Designing a nanobody against a putative viral RNA binding domain

The target is a putative RNA binding domain protein from a viral metagenome, and the sequence used may be just one domain of it.

Target sequence: MSSLTNIDSFLYKEATNVLSVTYHSGSIWDYHPVNPETYAALIASESLVRSIHSALRAGTVVGIKKLKDS

Starting nanobody (VHH) sequence: EVQLQASGGGFVQPGGSLRLSCAASGAISNILVQGWFRQAPGKEREFVSAIIDDGEVRHYYADSVKGRFTISRDNSKNTVYLQMNSLRAEDTATYYCAWRERYRRSSSSLYWGQGTQVTVSS

Backbone model:
């Protein structure tokens, strides 16, 4: 199974329920809504990338690509 | 290399309490997640609780256990605890602990302990 990007780092903003992920490619994506329970399950999962993709396909979160300047 | 040992399970009546422990037997640093999961017969493994240090240490709980379970840790003993109060029949499951290292260039090790059985029955 191929992954288009690998995760380099992430930042969770609990107040806004946003999970920002920086991929090894340099792309930064915001995923929302990610409530605290979902965040904990995602980062404790076997593969964060696959878990994010599953949530996107299920329609429980949406992703928005950001510009590269934190 | 790193092994986690979960313990503290047992048989308890509804309304009772148990305290689970998860101890690491190897050196592990830069820990992102120290969590508990459970799996009942015929069901998928589900998230229970975690301590996450992603720049700020926070405690997380599944909705089904909020107010009844408390996660804590003792860094000097490389041990995480799950205090389970007001136990119900639906809490019956094998409980697993899992620890995850911080991500570094798309690499992050995840360690699982062997399960410890919790049975809540009259």
């Amino acid at each position: 199974m191929s992954s288009l990007t690998n995760i380099d780092s992430f930042l969770y903003k609990e107040a806004t329920n946003v999970l920002s992920v920086t991929y090894h490619s340099g792309s930064i994506w915001d995923y929302h809504p990610v409530n605290p329970e979902t965040y904990a399950a995602l980062i404790a999962s076997e593969s964060l990338v696959r878990s994010i993709h599953s949530a996107l396909r299920a329609g429980t979160v949406v992703g928005i690509k950001k510009l590269k300047d934190s | 290399e790193v092994q986690l040992q979960a313990s503290g399970g047992g048989f308890v009546q509804p309304g009772g309490s148990l305290r689970l422990s998860c101890a690491a037997s190897g050196a592990i640093s830069n820990i992102l997640v120290q969590g508990w999961f459970r799996q009942a017969p015929g069901k998928e493994r589900e998230f229970v609780s975690a301590i996450i240090d992603d720049g700020e240490v926070r405690h997380y709980y599944a909705d089904s256990v909020k107010g009844r379970f408390t996660i804590s840790r003792d860094n000097s003993k490389n041990t995480v605890y799950l205090q389970m109060n007001s136990l119900r029949a639906e809490d019956t499951a094998t409980y697993y602990c899992a620890w995850r290292e911080r991500y570094r260039r798309s690499s992050s090790s995840l360690y699982w302990g062997q399960g410890t059985q919790v049975t809540v029955s009259s």

Residues are numbered sequentially along each chain, with no antibody numbering scheme. The site spans the target's strand from D8 to Y12, a helical face from P36 to A44, and neighbouring residues including I7, E14, H24 and E46. All structures and outcomes here are computed, so treat them as plausible predictions that no experiment has checked. Each candidate is made from the best design so far, called the baseline, and compared with it.

1. What does Y103L do in the binder's CDR3? The tyrosine packs against target F10 and L48. The change is predicted to be neutral, so the baseline stands. Leucine keeps F10 and trades L48 for I7, while binder S106 loses its backbone hydrogen bond to target I7. An aromatic ring seems dispensable here.

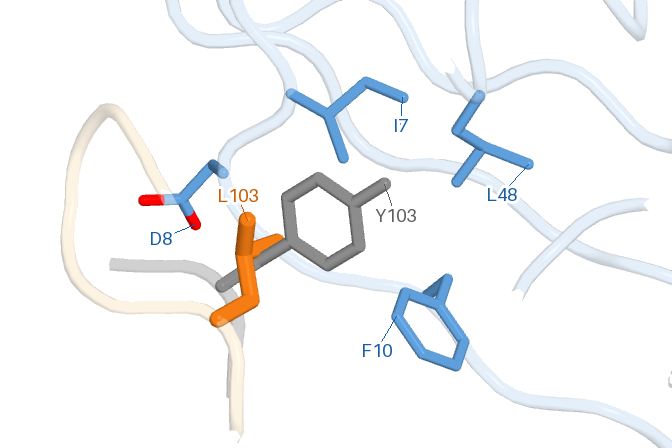
Binder Y103L near target I7, D8, F10 and L48, with the old side chain gray, the new one orange and target residues blue. Each close-up shows one of several predicted models, with close polar atoms joined by dashes; some don't hold up in repeat predictions, and the text doesn't count them.

2. How does R58H/S106Y fare? In CDR2, R58 forms a salt bridge with target E14, while S106 in CDR3 rests on target N6 and bonds to I7 backbone to backbone. Predicted affinity is about the same, and the baseline is kept. Histidine only grazes E14, and tyrosine merely brushes target S3, T5 and H24. The salt bridge may be worth little, though the two changes could offset each other.

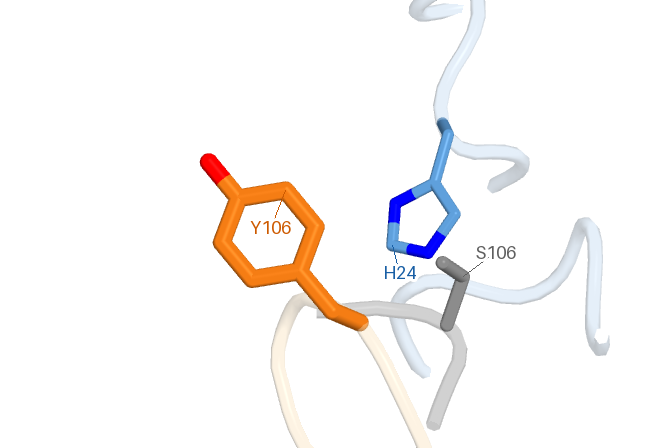
Binder S106Y beside target H24, with the old binder overlaid on the new pose.

3. What follows from I52M/R105W? CDR2's I52 packs on Y39, A40 and I43 of the target helix, and CDR3's R105 lightly touches target I7 and D8. The candidate ranks far worse and is dropped. The model cannot place it with confidence, so there are no new contacts to read. Either the flexible methionine or the bulky tryptophan could be responsible.

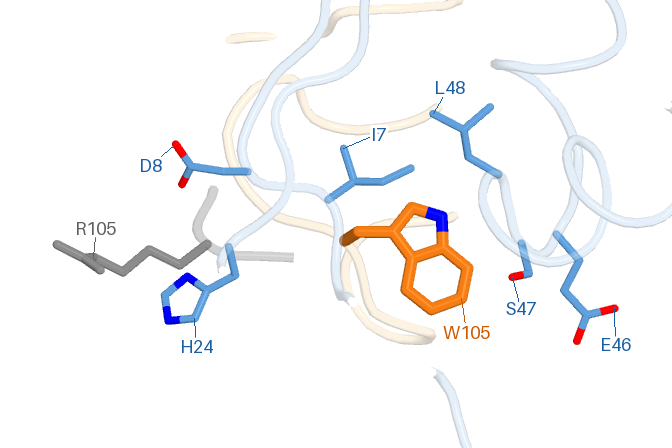
Binder R105W, overlaid on the baseline's pose, near target I7, D8, H24 and E46 to L48.

4. What is the effect of D54N/S107F? D54 in CDR2 hydrogen-bonds to target Y39, and S107 in CDR3 has no lasting contact. Predicted affinity is higher, and this candidate becomes the baseline. N54 packs on target F10 and hydrogen-bonds to its backbone, while F107 lies against target S3 and L4. Binder S106, S108 and S109 also gain contacts, with target D8, S3 and S2 respectively. Either the new amide or the added hydrophobic surface could help, and this pair cannot separate them.

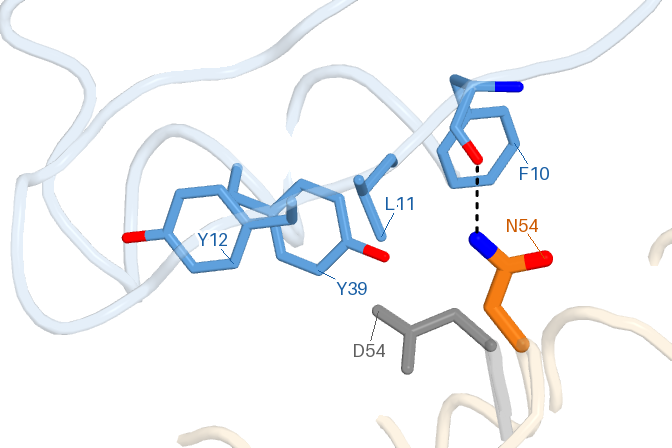
Binder D54N with target F10, L11, Y12 and Y39.

5. Where does F107M/S109F land? Both positions lie against the target's N-terminus, F107 on S3 and L4, and S109 on S2. The pair comes out behind in the prediction and is set aside. Both new side chains only skim that segment, and binder S106 loses its hydrogen bond to target D8. Looser packing of the loop may explain the result.

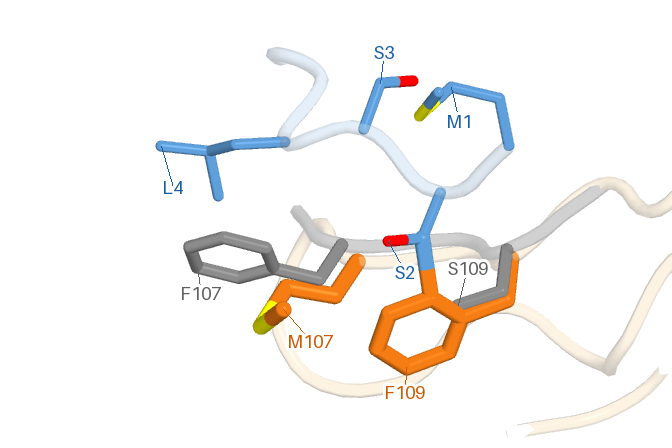
Binder F107M/S109F with target M1, S2, S3 and L4.

6. What about F107T/S109G? This replaces the same ring on target S3 and L4 and the same serine on target S2. It is predicted to diminish binding, so the baseline holds. Neither new residue keeps a steady contact. Binder L32 also leaves target I43, and binder Y103 leaves target T5 and I7. Lost hydrophobic surface and a more mobile loop are both plausible causes.

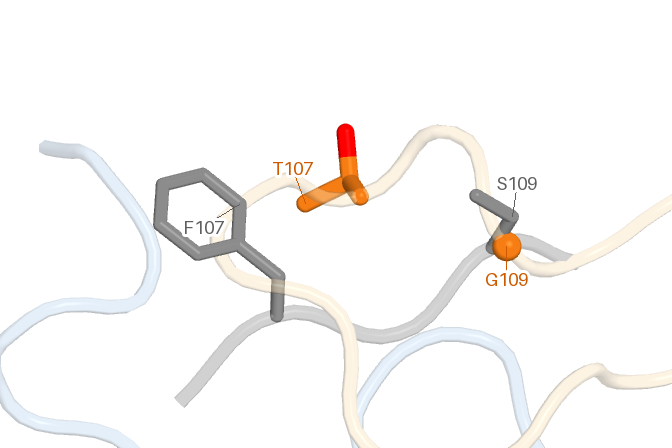
Binder F107T/S109G, with the old binder overlaid on the new pose and no target residue close enough to draw.

7. How does L110F compare? This CDR3 leucine packs on target E46 and makes a backbone hydrogen bond with target M1. The candidate ranks worse and is not kept. Phenylalanine packs on target A44 instead, and the pose shifts. Binder F107 takes over target I7 and F10 from Y103, and binder R105 meets target H24. The ring may be too large to fit without moving the loop.

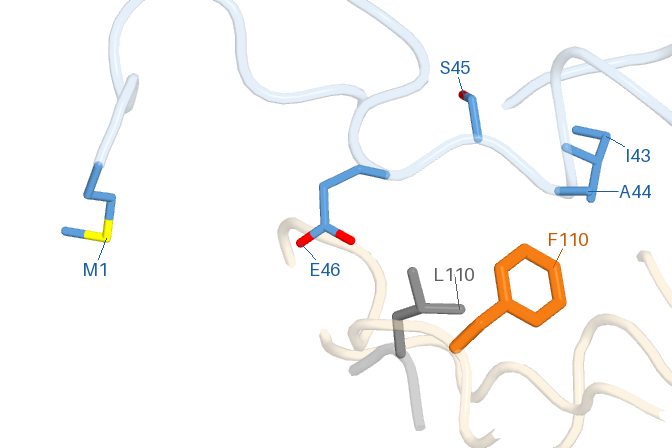
Binder L110F near target M1 and I43 to E46.

8. What comes of S106G/F107I? S106 hydrogen-bonds to target T5, D8 and H24, and F107 packs on target S3 and L4. The prediction shows no real difference, leaving the baseline in place. Glycine keeps the backbone bond to T5, and isoleucine still packs on L4. This suggests that the serine's hydroxyl is expendable and that another sizeable hydrophobic residue can serve at 107.

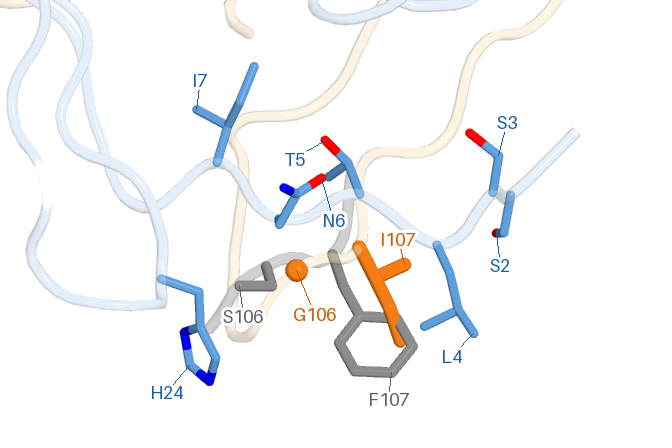
Binder S106G/F107I with target S2 to I7 and H24.

9. What does R100K/E101R do? In CDR3, R100 hydrogen-bonds to the backbone of target I43, S45 and E46 at the end of the helix, while E101 makes no steady contact. The pair is predicted to boost binding and is carried forward. Lysine keeps the bonds to I43 and S45, R101 has no steady partner, and framework W112 gains a hydrogen bond to target E46. Binder Y103 loses packing on target T5 and F10, and S106 loses its backbone bond to T5. Added positive charge may suit the nearby acidic target residues, but neither change can be credited alone.

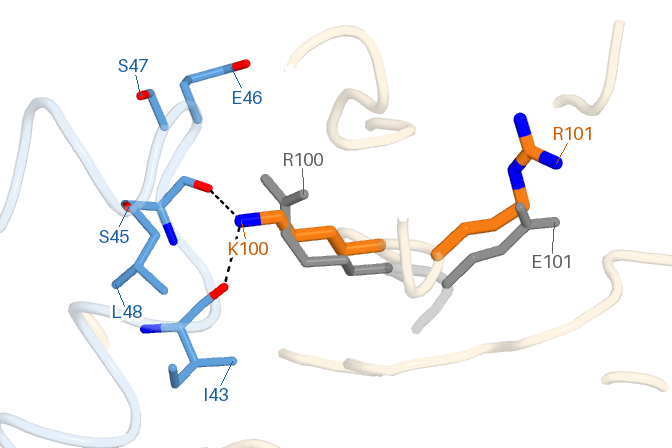
Binder R100K/E101R with target I43 and S45 to L48.

10. What happens with I52G? The isoleucine sits against target Y39, A40 and I43. Predicted affinity is far lower, and the change is discarded. No reliable pose emerges. Glycine has no side chain to cover this hydrophobic patch, so it probably leaves a gap in the interface.

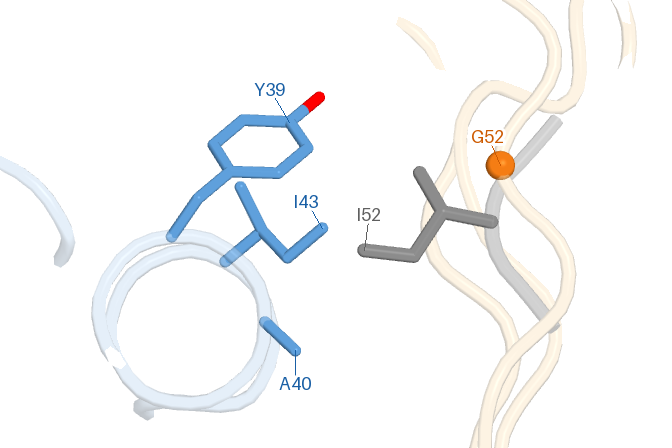
Binder I52G facing target Y39, A40 and I43.

11. How does N54I/K100N fare? N54 packs on target F10 and bonds to its backbone, and K100 bonds to the backbone of target I43 and S45. This candidate falls far behind in the prediction and is dropped. Its pose is too uncertain to interpret. Isoleucine has no side-chain hydrogen-bonding group, and asparagine lacks lysine's reach and charge, so either loss might matter.

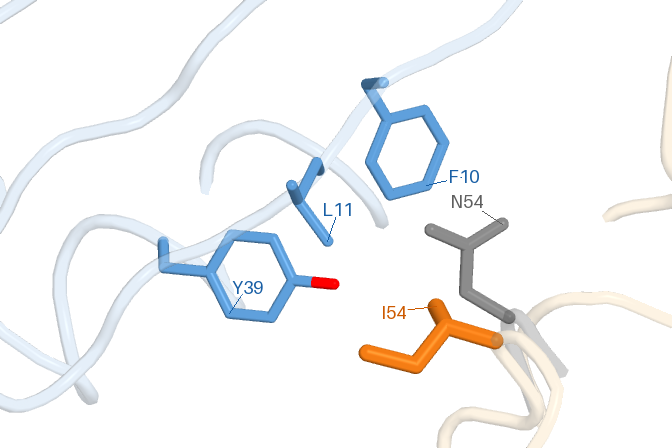
Binder N54I, overlaid on the baseline's pose, near target F10, L11 and Y39.

12. What is the result of N54F/L110Q? N54 holds target F10 through packing and a hydrogen bond, while L110 rests on target E46. The pair is predicted to be strongly deleterious, and the baseline stays. F54 packs on F10 without the bond, and Q110 packs on E46 and bonds to its backbone. Binder W112 swaps its hydrogen bond to E46 for packing, and binder L32 loses target I43. The missing amide at 54, the polar side chain at 110, or both may be the cause.

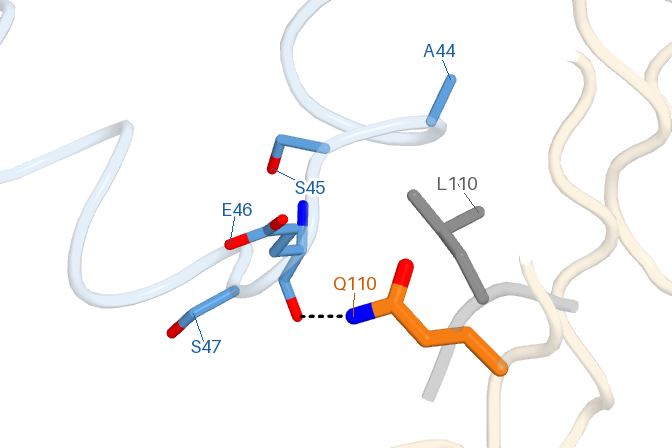
Binder L110Q with target A44, S45, E46 and S47.

13. What does N54D do on its own? It restores the starting residue where asparagine packs on target F10 and bonds to its backbone. Predicted affinity is lower, so asparagine stays. Aspartate still packs on F10, but its hydrogen bond goes to target Y39. The two side chains are nearly the same shape, which points to chemistry: an amide can donate a hydrogen bond to a backbone carbonyl, whereas a charged carboxylate cannot.

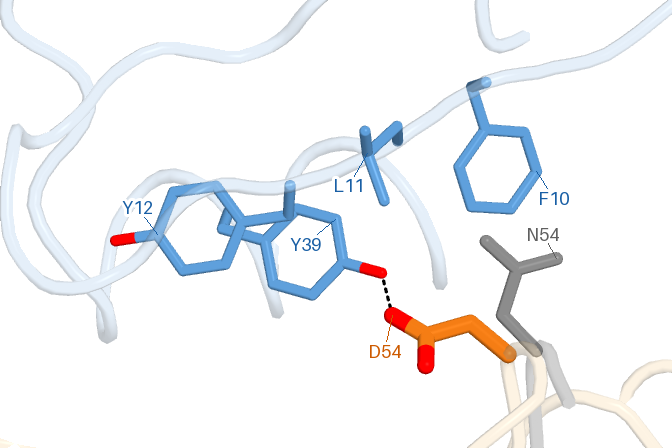
Binder N54D with target F10, L11, Y12 and Y39.

14. And I52Y? Tyrosine replaces the isoleucine that packs on target Y39, A40 and I43. The candidate ranks far worse and is left behind. The model finds no dependable placement for it. With glycine also faring badly, the likely requirement is a close fit to the helix, which a large ring would crowd.

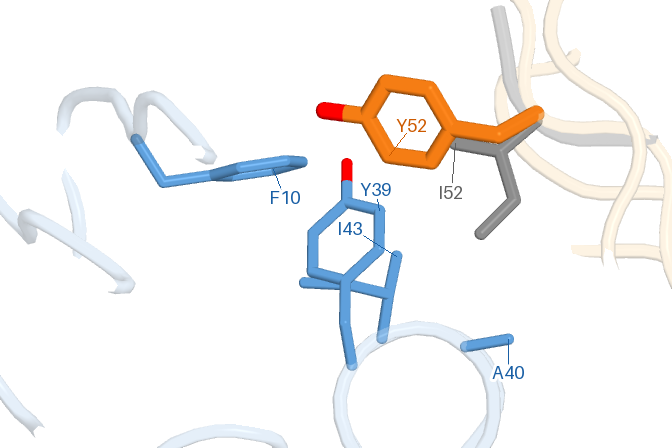
Binder I52Y, overlaid on the baseline's pose, near target F10, Y39, A40 and I43.

15. Where does R104Q/L110V land? In CDR3, R104 only brushes target I7, and L110 packs on target E46. The pair is predicted to be neutral, and the baseline is unchanged. Glutamine has no steady contact, and valine just reaches E46. Binder F47 and I52 lose packing on target E37 and Y39 respectively. Position 104 seems peripheral, and valine may preserve enough of leucine's aliphatic character.

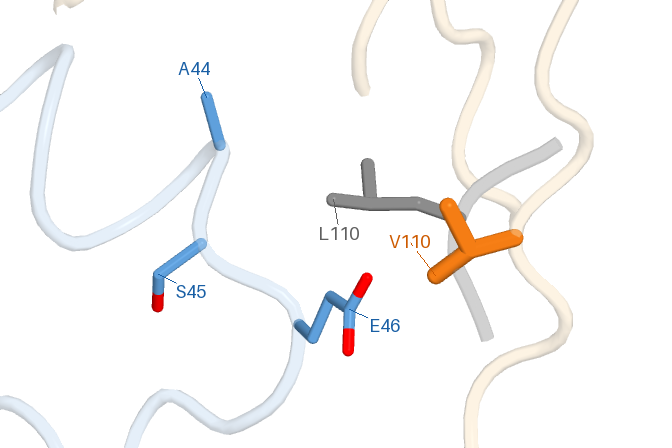
Binder L110V with target A44, S45 and E46.

16. What does S106G do alone? In this baseline the serine hydrogen-bonds to target N6. The candidate ranks about level and is not adopted. Glycine makes a backbone hydrogen bond with target I7, and binder Y103 regains packing on target F10. Backbone contacts need no particular side chain, which may be why this position is tolerant.

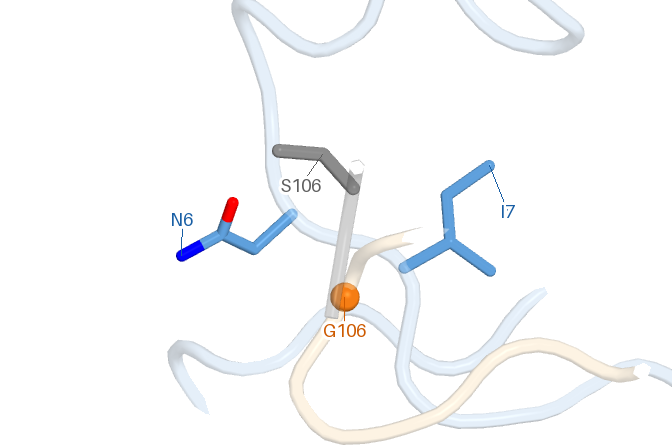
Binder S106G near target N6 and I7, with the old binder overlaid on the new pose.

17. How does S109P compare? This CDR3 serine now has no steady contact with the target. The change is predicted to be beneficial and enters the baseline. Proline has no steady contact either, but binder R105 gains packing and a salt bridge with target D8, and its backbone bonds to target H24. Proline restricts the backbone, so it may help indirectly by holding the loop in a suitable shape.

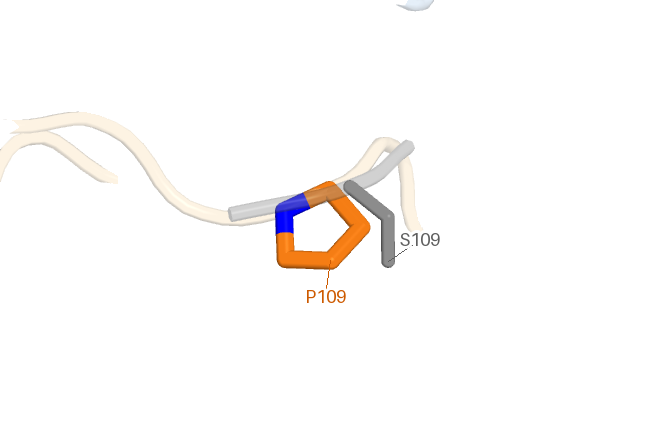
Binder S109P, with no target residue close enough to draw.

18. What follows from L110S? The leucine now packs on target A44, S45 and E46. Predicted affinity drops sharply, so leucine is retained. Serine makes only glancing contact with S45 and E46. Binder K100 loses its bond to target I43, and R105 its hold on target D8, although K100 gains packing on target A44, and Y103 on target I7 and F10. A small polar residue probably cannot seat the loop against the end of the helix.

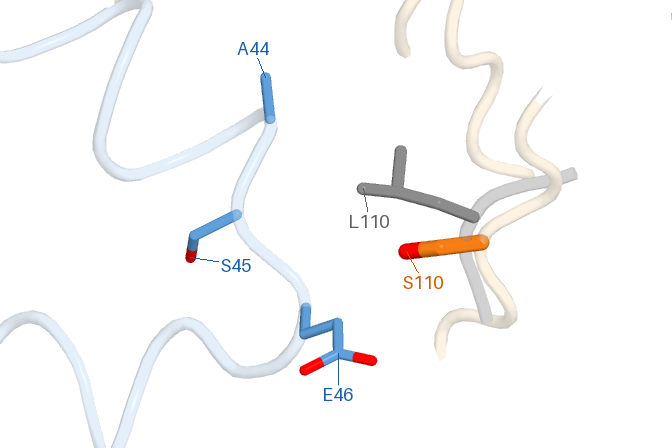
Binder L110S with target A44, S45 and E46.

19. What is the effect of I52K/R105Q? I52 packs on target Y39, A40 and I43, while R105 pairs with target D8 and bonds to H24 through its backbone. The candidate comes out far behind in the prediction and is not kept. No trustworthy pose is found. Lysine would bring charge to a hydrophobic patch and glutamine would remove the salt bridge, so both may contribute.

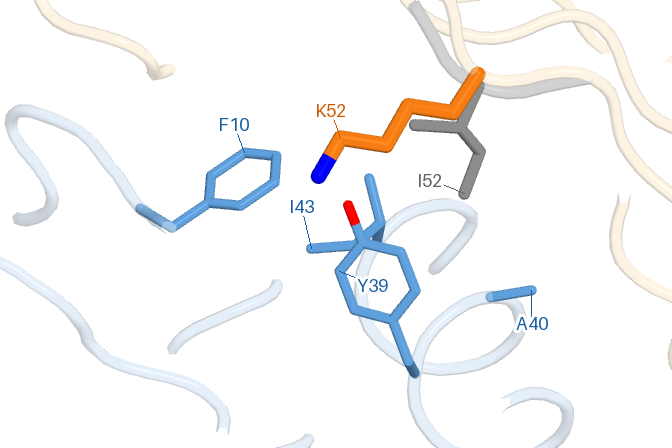
Binder I52K, overlaid on the baseline's pose, near target F10, Y39, A40 and I43.

The best design overall is candidate 17, which carries D54N/R100K/E101R/S107F/S109P. It ranks far better than the start, and its interface is predicted with confidence.

Final sequence: EVQLQASGGGFVQPGGSLRLSCAASGAISNILVQGWFRQAPGKEREFVSAIIDNGEVRHYYADSVKGRFTISRDNSKNTVYLQMNSLRAEDTATYYCAWKRRYRRSFSPLYWGQGTQVTVSS

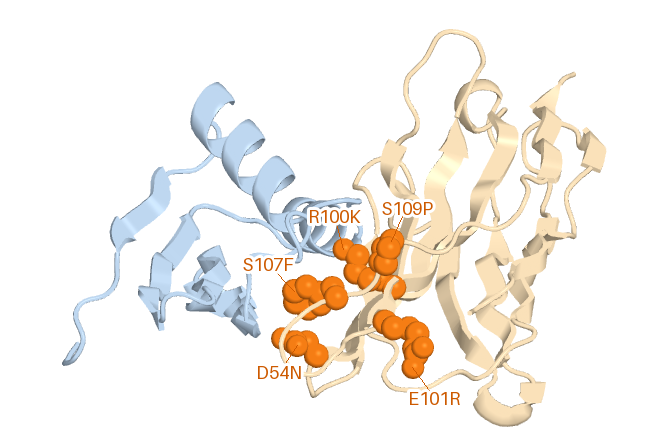
The final complex, with the target pale blue, the binder pale orange and side chains that differ from the start as orange spheres.

The predictions favor a binder that covers the target helix with closely fitting hydrophobic side chains. Binder I52 appears central, since every candidate that replaces it ranks far worse, including those with only glycine or tyrosine substituted. Binder L32, V33, F37, F47 and Y60 complete this surface, though none is varied. Position 110 favors a mid-sized aliphatic residue against target A44 to E46, with leucine preferred over phenylalanine or serine, and valine apparently tolerated.

Around that core, the predictions favor asparagine at binder position 54 for the backbone of target F10, and a long basic side chain at 100 for the end of the helix. In the final model, binder R102 and R105 engage target D8, F107 covers target I7 and F10, and W112 bonds to target E46. Proline at 109 seems to support this arrangement, while binder positions 103, 104 and 106 look more forgiving. The changes to avoid, as modelled, are replacing I52, giving up the amide at 54, and putting a bulky or small polar residue at 110.